Editing an antibody Fv against a RidA family protein

An arginine projects from a helix of the target, a RidA family protein, and meets a glutamate and a tyrosine of the starting antibody Fv. All structures and binding effects here are computed estimates that experiments have yet to confirm.

Target: MQIERYETGKRMSQAVTCGGFVFLAGQVAVDAPGASIREQTTNILTRITRLLDGVGSNPTRILSATIWLADMSAFEDMNAVWDDWVPSGHAPARATVEARLAAPQYSVEIGIIAAVGN

Starting Fv: VH: QVQLVESGGGVVRPGRSLRLSCAASGFTLSNYAMNWVRQAPGKGLEWVAYISRSGISKYYRDSVKGRFTISRDDSKNTLYLQMNSLRTEDTAVYYCAREGRLAKYKKDGDEYEYVWGLGTTVTVSS VL: DIVMTQSPLSLSVTPGEPASISCRSSQSFVEDYIPITPDWYLQKPGHSPQLLIYLTSNRASGVPDRFSGSGSGTEYTLKISRVEAEDVGVYYCMQDLGPSLTFGQGTKLEIK

Modelled complex:
């Protein structure tokens, strides 16, 4: 199977494709650090949209989404943004859990696996 | 050759409307997300709007939200910007820009680069 | 939102001499989370922007090797090792980490 790596730094790639799938790096709110959970979620979902488009995928093709929240009290505010963004009829398999994130300015992180290709 | 050509600019009074078109050639528009970027006389580049390849997602700068609409007609290989309620501060050269694909490791067949159009001038004056 | 701030806003350079342009993002990041950014553009007088450097340090196709990019965290630099007359124009750093494309204010490069 052909593996392609995209926007690869020393430690990670932003996207990796293999076998008709794309695996995104866990996305944090790089454009909205320290902002409200709603702003951070909006930034992350915009980034996910752009990354998926960049490999020929889109949000209707998301298979799996994992959401890590620094504090579960943010669940409903995160969902408000997510629910407005997710394409009707195309909700992915989703899990949401609480976890201490790698840096304190980030309140949410989202991991995505999507289908690519025809 | 890959090319983007904007049209539909002109001189109009405040409060009027214009529709910009961006004709793509040398590539299939439906494979790419698209942006509009503007540049006021003597000023820097300013992002205006984004549309995803499917058209599912659209984003606008705050100063144009509610007045401008980005759209695409992939059957005509054309991007549009409908500009309503124009203001003097909307005066600029407007560029369409094809968003690049993600850069592959080792750069084989890389289409990362944004492709810019030639620009079309919009002047809003009383 | 992150602001990209360029310095200097204007440069006057003797042909053959080096030039350096910086771009600072308004936010401090953990380096491992910051994606590879920014891109650098040159807009020559009367032309649309053209890509010089993408993802901080990669030269675009056809760009001379006298152009180089570097940086990490909040500080990024475009260097021209030897300025030539064709290098005049306005230089922009750009990032697309948010819903928008964010450009620096531009740095005008002129020849003395």
């Amino acid at each position: 199977m052909q593996i392609e790596r995209y926007e690869t730094g020393k430690r990670m790639s932003q996207a990796v494709t293999c076998g008709g799938f794309v695996f995104l790096a866990g996305q944090v709110a790089v454009d909205a650090p320290g902002a409200s959970i709603r702003e951070q979620t909006t930034n992350i979902l915009t980034r996910i949209t752009r990354l998926l488009d960049g490999v020929g995928s889109n949000p209707t093709r998301i298979l799996s989404a994992t959401i890590w929240l620094a504090d579960m009290s943010a669940f409903e505010d995160m969902n408000a943004v997510w629910d407005d963004w997710v394409p009707s009829g195309h909700a992915p398999a989703r899990a949401t859990v609480e976890a201490r994130l790698a840096a304190p300015q980030y309140s949410v992180e989202i991991g995505i696996i999507a289908a690519v290709g025809n | 050759q890959v090319q983007l050509v904007e049209s539909g600019g002109g001189v109009v009074r405040p409060g009027r409307s214009l529709r910009l078109s961006c004709a793509a050639s040398g590539f299939t528009l439906s494979n790419y997300a698209m942006n509009w970027v503007r540049q006021a006389p003597g000023k820097g580049l300013e992002w205006v709007a984004y549309i995803s390849r499917s058209g599912i997602s659209k984003y606008y700068r705050d100063s144009v939200k509610g007045r401008f609409t980005i759209s695409r007609d992939d059957s005509k290989n054309t991007l549009y910007l409908q500009m309503n309620s124009l203001r003097t501060e909307d005066t600029a050269v407007y560029y369409c820009a094809r968003e690049g694909r993600l850069a592959k490791y080792k750069k084989d067949g890389d289409e990362y680069e944004y492709v810019w159009g030639l620009g079309t001038t919009v002047t809003v004056s009383s | 939102d992150i602001v990209m701030t360029q310095s200097p806003l204007s440069l006057s350079v003797t042909p053959g001499e080096p030039a350096s342009i910086s771009c600072r993002s308004s936010q401090s990041f953990v380096e491992d989370y910051i994606p590879i950014t920014p891109d650098w553009y040159l807009q020559k007088p009367g032309h649309s922007p053209q890509l010089l450097i993408y993802l901080t340090s990669n030269r675009a196709s056809g760009v001379p090797d006298r152009f180089s990019g570097s940086g990490s965290g909040t500080e990024y630099t475009l260097k021209i090792s030897r300025v030539e007359a064709e290098d005049v124009g306005v230089y922009y750093c750009m990032q697309d980490l948010g819903p928008s494309l964010t450009f620096g204010q531009g740095t005008k490069l002129e020849i003395k």

Numbering is sequential along each chain, and residues without a heavy-chain or light-chain label belong to the target. The arginine is Arg50, and its partners are heavy-chain Glu99 and Tyr50.

Variant 1 is light-chain p.Pro35Ile/p.Pro99Ala/p.Ser100Thr. The prolines rest against Gln14 and Thr46 respectively, and the serine has no stable contact. Predicted affinity increases, making this the parent sequence. Light-chain Ala99 contacts Asn43 and Thr46 and hydrogen-bonds to Asp31 through its backbone, while the other new residues only graze the target. Replacing proline frees a backbone amide, which may contribute.

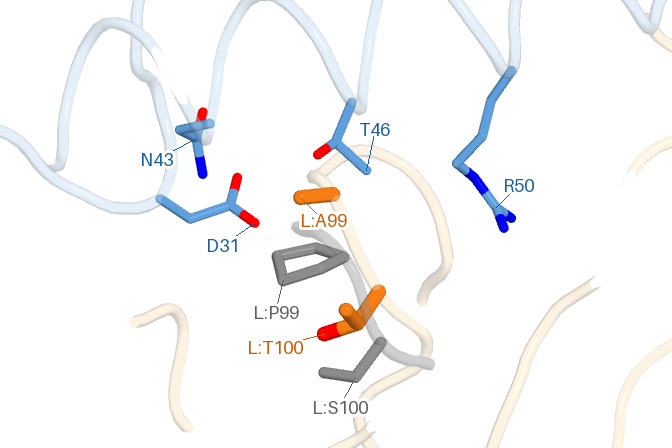
Light-chain p.Pro99Ala/p.Ser100Thr near Asp31, Asn43 and Thr46, with old side chains gray, new ones orange and target residues blue. Each close-up shows one of several predicted models, with close polar atoms joined by dashes; the text follows the consensus of the predictions, so the two can differ.

Variant 2 is heavy-chain p.Ser57Tyr/p.Leu102His/p.Ala103Leu. The serine grazes Thr49 and Pro59, the leucine nestles among Tyr6, Glu7, Leu51 and Gly54, and the alanine pairs backbones with Glu7. The modelled interface deteriorates sharply. Although the tyrosine contacts Thr49, Pro59 and Trp85, the histidine only brushes Gly54 and the Glu7 pairing disappears. A polar ring probably suits the leucine's largely nonpolar niche poorly.

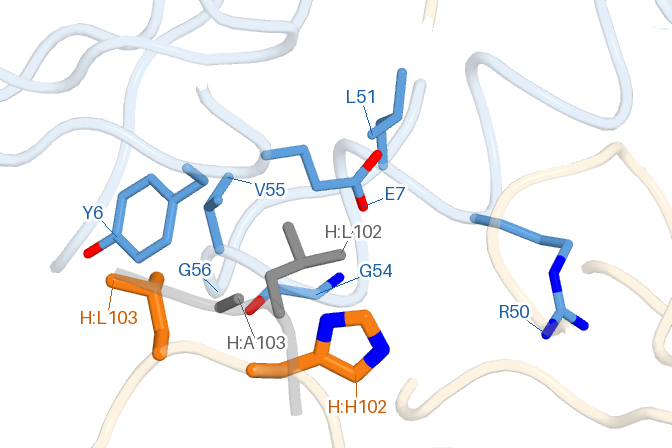
Heavy-chain p.Leu102His/p.Ala103Leu near Tyr6, Glu7, Leu51 and Gly54.

Variant 3 combines heavy-chain p.Tyr50Lys/p.Glu99Leu with light-chain p.Phe29Arg. The tyrosine lies against Arg50, the glutamate forms a salt bridge with it, and the phenylalanine touches Val30. Predicted affinity decreases greatly, and no reliable pose emerges. Removing a negative charge and adding a positive one beside Arg50 plausibly creates repulsion.

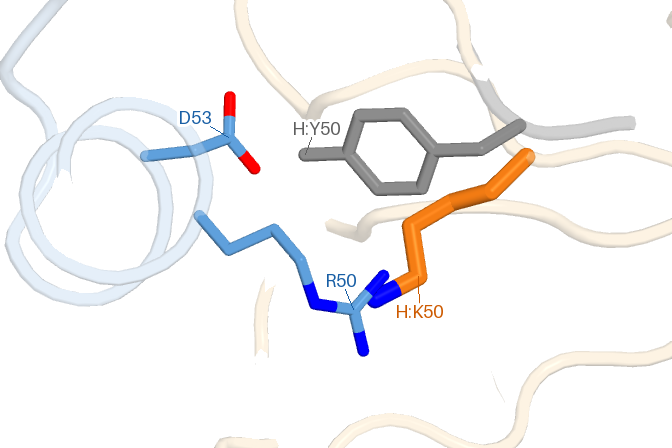
Heavy-chain p.Tyr50Lys overlaid on the parent pose, with Arg50 and Asp53.

Variant 4, heavy-chain p.Arg53Gly/p.Tyr114Thr, replaces an arginine that forms a salt bridge with Asp53 and a tyrosine hydrogen-bonded to Arg50. The pair is predicted to weaken binding severely. The Fv cannot be placed with confidence, so contacts cannot show which edit is responsible.

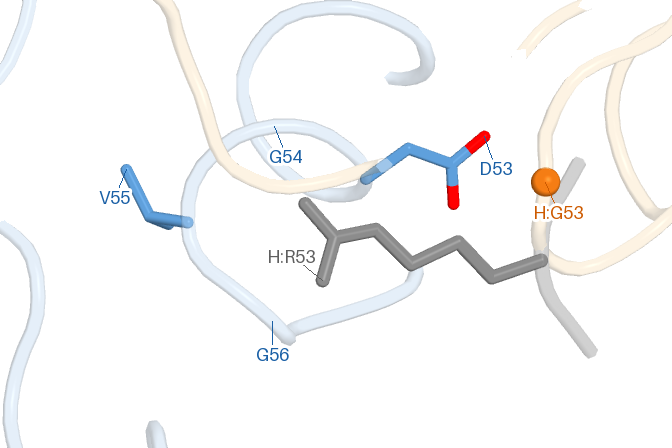
Heavy-chain p.Arg53Gly near Asp53 and Gly54.

Variant 5 joins heavy-chain p.Ile56Pro to light-chain p.Ile35Thr/p.Ala99Gln. Heavy-chain Ile56 touches Asn58 and Thr60, light-chain Ile35 skims Gly9, and the alanine bonds to Asp31. The modelled interface deteriorates markedly. The threonine engages Glu7 through Gly9, but the proline makes no lasting contact and the glutamine keeps only Thr46. These losses apparently outweigh the gain.

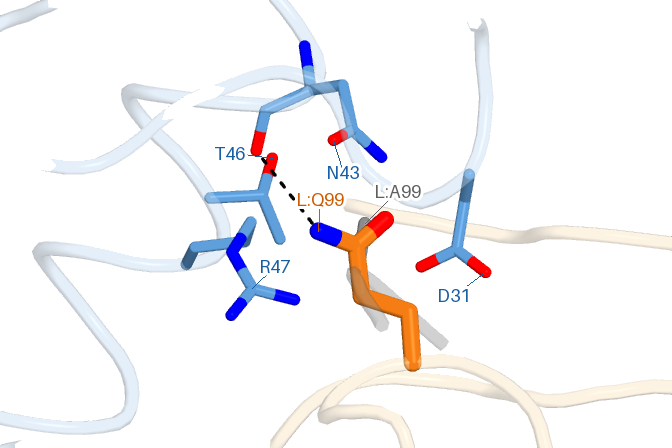
Light-chain p.Ala99Gln near Asp31, Asn43 and Thr46.

Variant 6 carries heavy-chain p.Ser57Thr and light-chain p.Asp32Tyr/p.Tyr33Leu. The serine grazes Thr49, the aspartate forms a salt bridge with Arg11, and the tyrosine covers target Val28, Ala102 and Tyr106. Predicted affinity decreases steeply. The threonine settles against Thr49, but the salt bridge is gone and the leucine reaches only Val28. Lost charge pairing and aromatic surface are likely causes.

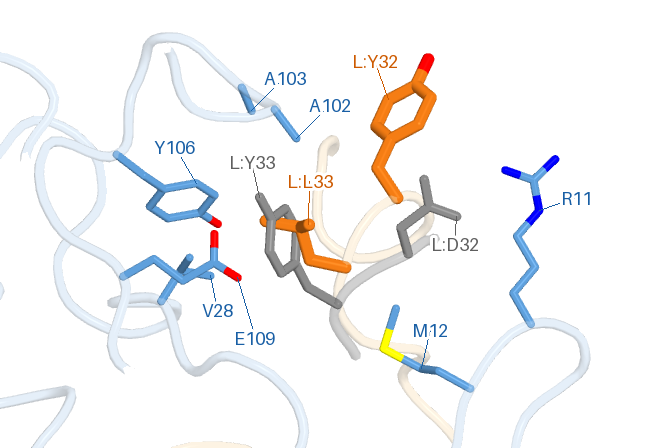
Light-chain p.Asp32Tyr/p.Tyr33Leu near Arg11, Val28 and Tyr106.

Variant 7 is heavy-chain p.Ser52Asn/p.Ile56His/p.Ala103Ile. The serine brushes Asp53, the isoleucine meets Asn58 and Thr60, and the alanine bonds to the Glu7 backbone. These edits are predicted to weaken binding greatly. None of the new residues holds a stable contact, although light-chain contacts appear elsewhere. A branched side chain at heavy-chain 103 may obstruct backbone pairing.

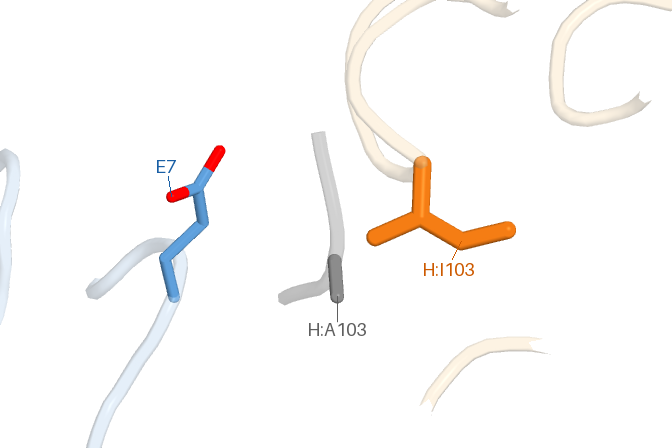
Heavy-chain p.Ala103Ile beside Glu7.

Variant 8 pairs heavy-chain p.Arg53Gly with light-chain p.Asp96Leu. The arginine bonds to Asp53 and Gly54, while the aspartate scarcely reaches Arg47 and Arg50. The modelled interface improves, and both edits enter the parent sequence. The glycine keeps a backbone bond to Asp53, which heavy-chain Ala33 now touches. The leucine lies against Arg50, which gains a hydrogen bond from heavy-chain Asn35. Closer seating on the helix may compensate for the lost salt bridge. Since glycine is tolerated here, suspicion in variant 4 shifts toward heavy-chain p.Tyr114Thr, though neither edit is tested alone.

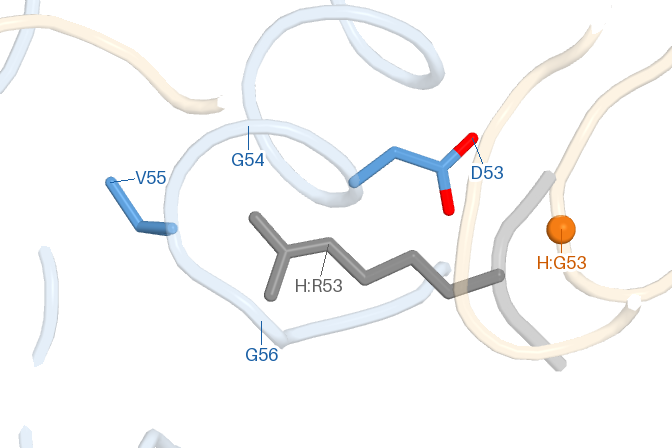
Heavy-chain p.Arg53Gly with Asp53 through Gly56.

Variant 9 comprises heavy-chain p.Leu102His/p.Tyr105Leu and light-chain p.Ala99His. The leucine fills its niche by Tyr6 and Leu51, the tyrosine touches Thr8 and pairs backbones with Arg5, and the alanine bonds to Asp31 and Arg50. A large decrease in predicted affinity follows. No dependable pose is available to explain it, though histidine at heavy-chain 102 is again a suspect.

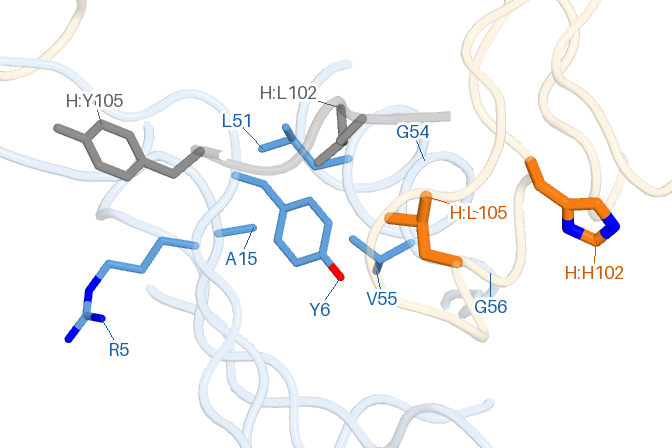
Heavy-chain p.Leu102His/p.Tyr105Leu overlaid on the parent pose, with Arg5, Tyr6 and Leu51.

Variant 10, heavy-chain p.Leu102Val with light-chain p.Glu31Asp, shortens that same leucine and a glutamate that skims Arg11 and Met12. The modelled interface deteriorates severely, leaving the binding mode uncertain. Because the glutamate makes so little contact, the likelier explanation is that valine cannot fill the leucine's niche.

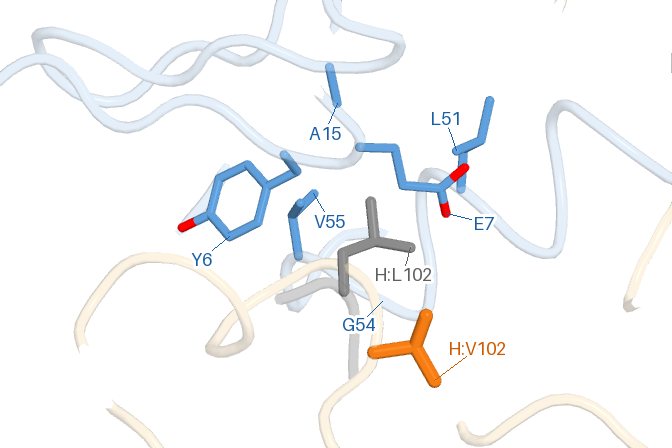
Heavy-chain p.Leu102Val near Tyr6, Leu51 and Val55.

Variant 11 has heavy-chain p.Ala103Ile/p.Lys104His and light-chain p.Thr100Tyr. The alanine pairs with Glu7, the lysine lies along Glu4 and Tyr6, and the threonine hydrogen-bonds to Asp31. Predicted affinity decreases sharply. The isoleucine bonds to the Gly54 backbone instead, the histidine finds no stable partner, and the tyrosine sits on Thr46. This rearrangement suggests that the bulkier residues displace the Fv.

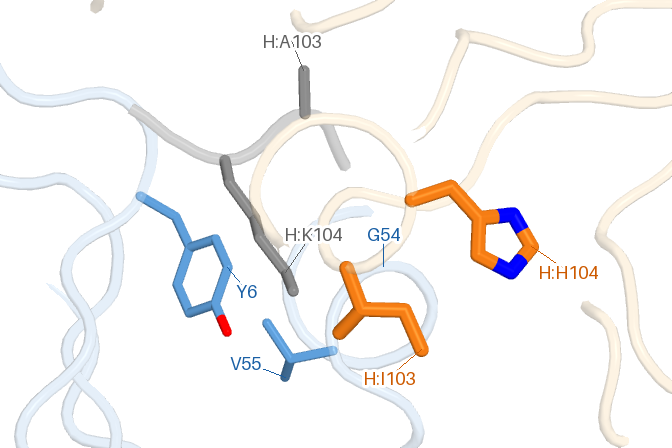
Heavy-chain p.Ala103Ile/p.Lys104His near Tyr6, Gly54 and Val55, with the parent overlaid on the variant's pose.

Variant 12 combines heavy-chain p.Asn35Tyr/p.Arg101Thr with light-chain p.Leu96Tyr. The asparagine and leucine both contact Arg50, and the heavy-chain arginine bonds to the Asp53 backbone. The combination is predicted to weaken binding substantially. No trustworthy pose results, but the added rings could plausibly crowd Arg50.

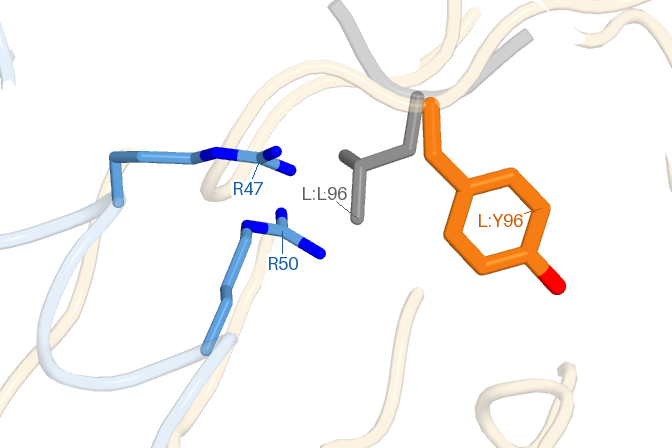
Light-chain p.Leu96Tyr overlaid on the parent pose, with Arg47 and Arg50.

Variant 13 is heavy-chain p.Ala33Gly/p.Gly53Lys plus light-chain p.Thr100Arg. The alanine and glycine both meet Asp53, and the threonine bonds to Asp31. Predicted affinity decreases. The lysine engages Asp53 and the arginine forms a salt bridge with Asp31, yet heavy-chain Gly33 hardly reaches Asp53 and light-chain Ala99 loses its Asp31 bond. Exposed charges may be poor compensation for a close fit.

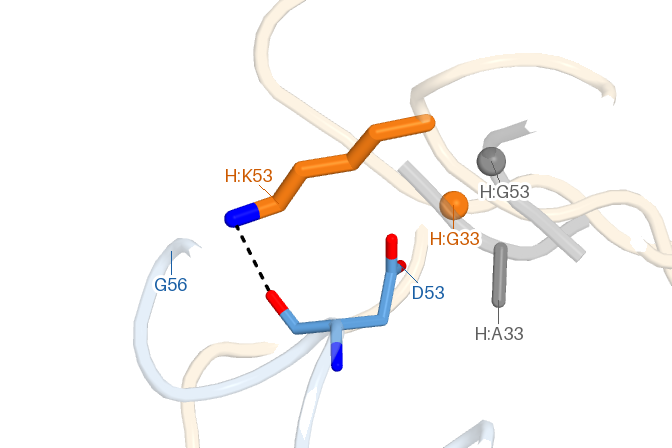
Heavy-chain p.Ala33Gly/p.Gly53Lys near Asp53 and Gly56.

Variant 14 brings together heavy-chain p.Lys58Thr and light-chain p.Ile35Tyr/p.Gly98Leu. The lysine has no lasting contact, the isoleucine rests on Gly9, and the glycine grazes Val30, Asp31, Arg47 and Arg50. The modelled interface improves, and the edits are kept. The tyrosine spreads over Glu7, Thr8, Gly9 and Met12, with a backbone bond to Gln14, while the leucine covers Val30 and Asp31. The threonine stays off the target, so fuller packing by the light chain is the probable reason.

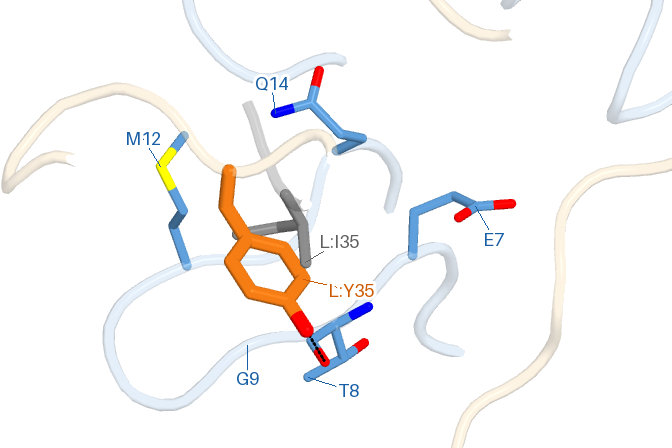
Light-chain p.Ile35Tyr near Glu7, Thr8, Gly9, Met12 and Gln14.

The best design is variant 14, which also carries the edits of variants 1 and 8. Its modelled interface is confidently placed and greatly improved over the start.

Final Fv: VH: QVQLVESGGGVVRPGRSLRLSCAASGFTLSNYAMNWVRQAPGKGLEWVAYISGSGISTYYRDSVKGRFTISRDDSKNTLYLQMNSLRTEDTAVYYCAREGRLAKYKKDGDEYEYVWGLGTTVTVSS VL: DIVMTQSPLSLSVTPGEPASISCRSSQSFVEDYIYITPDWYLQKPGHSPQLLIYLTSNRASGVPDRFSGSGSGTEYTLKISRVEAEDVGVYYCMQLLLATLTFGQGTKLEIK

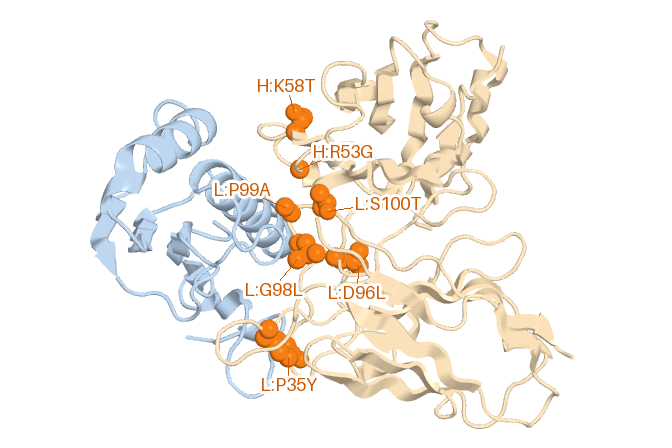
The final complex, with the target pale blue, the Fv pale orange and side chains that differ from the start as orange spheres.

The predictions favor a binder that surrounds Arg50 with an acid at heavy-chain 99, an aromatic ring at heavy-chain 50, a compact hydrogen-bonding residue at heavy-chain 35 and leucine at light-chain 96. Asp53 is well served by small residues, heavy-chain Ala33 and Gly53. Along the target's N-terminal segment, the models prefer heavy-chain Leu102 between Tyr6 and Leu51, with heavy-chain Ala103 and Tyr105 pairing backbones with target Glu7 and Arg5.

Against the target's loops, they favor heavy-chain Ile56 and, in the light chain, an acid at 32, aromatics at 33 and 35, leucine at 98 and alanine at 99. Because edits come in groups, each preference remains an inference. The predictions argue against positive charge or extra bulk beside Arg50, a shorter or polar residue at heavy-chain 102, and larger side chains at heavy-chain 103 or light-chain 99, where the backbone itself bonds to the target.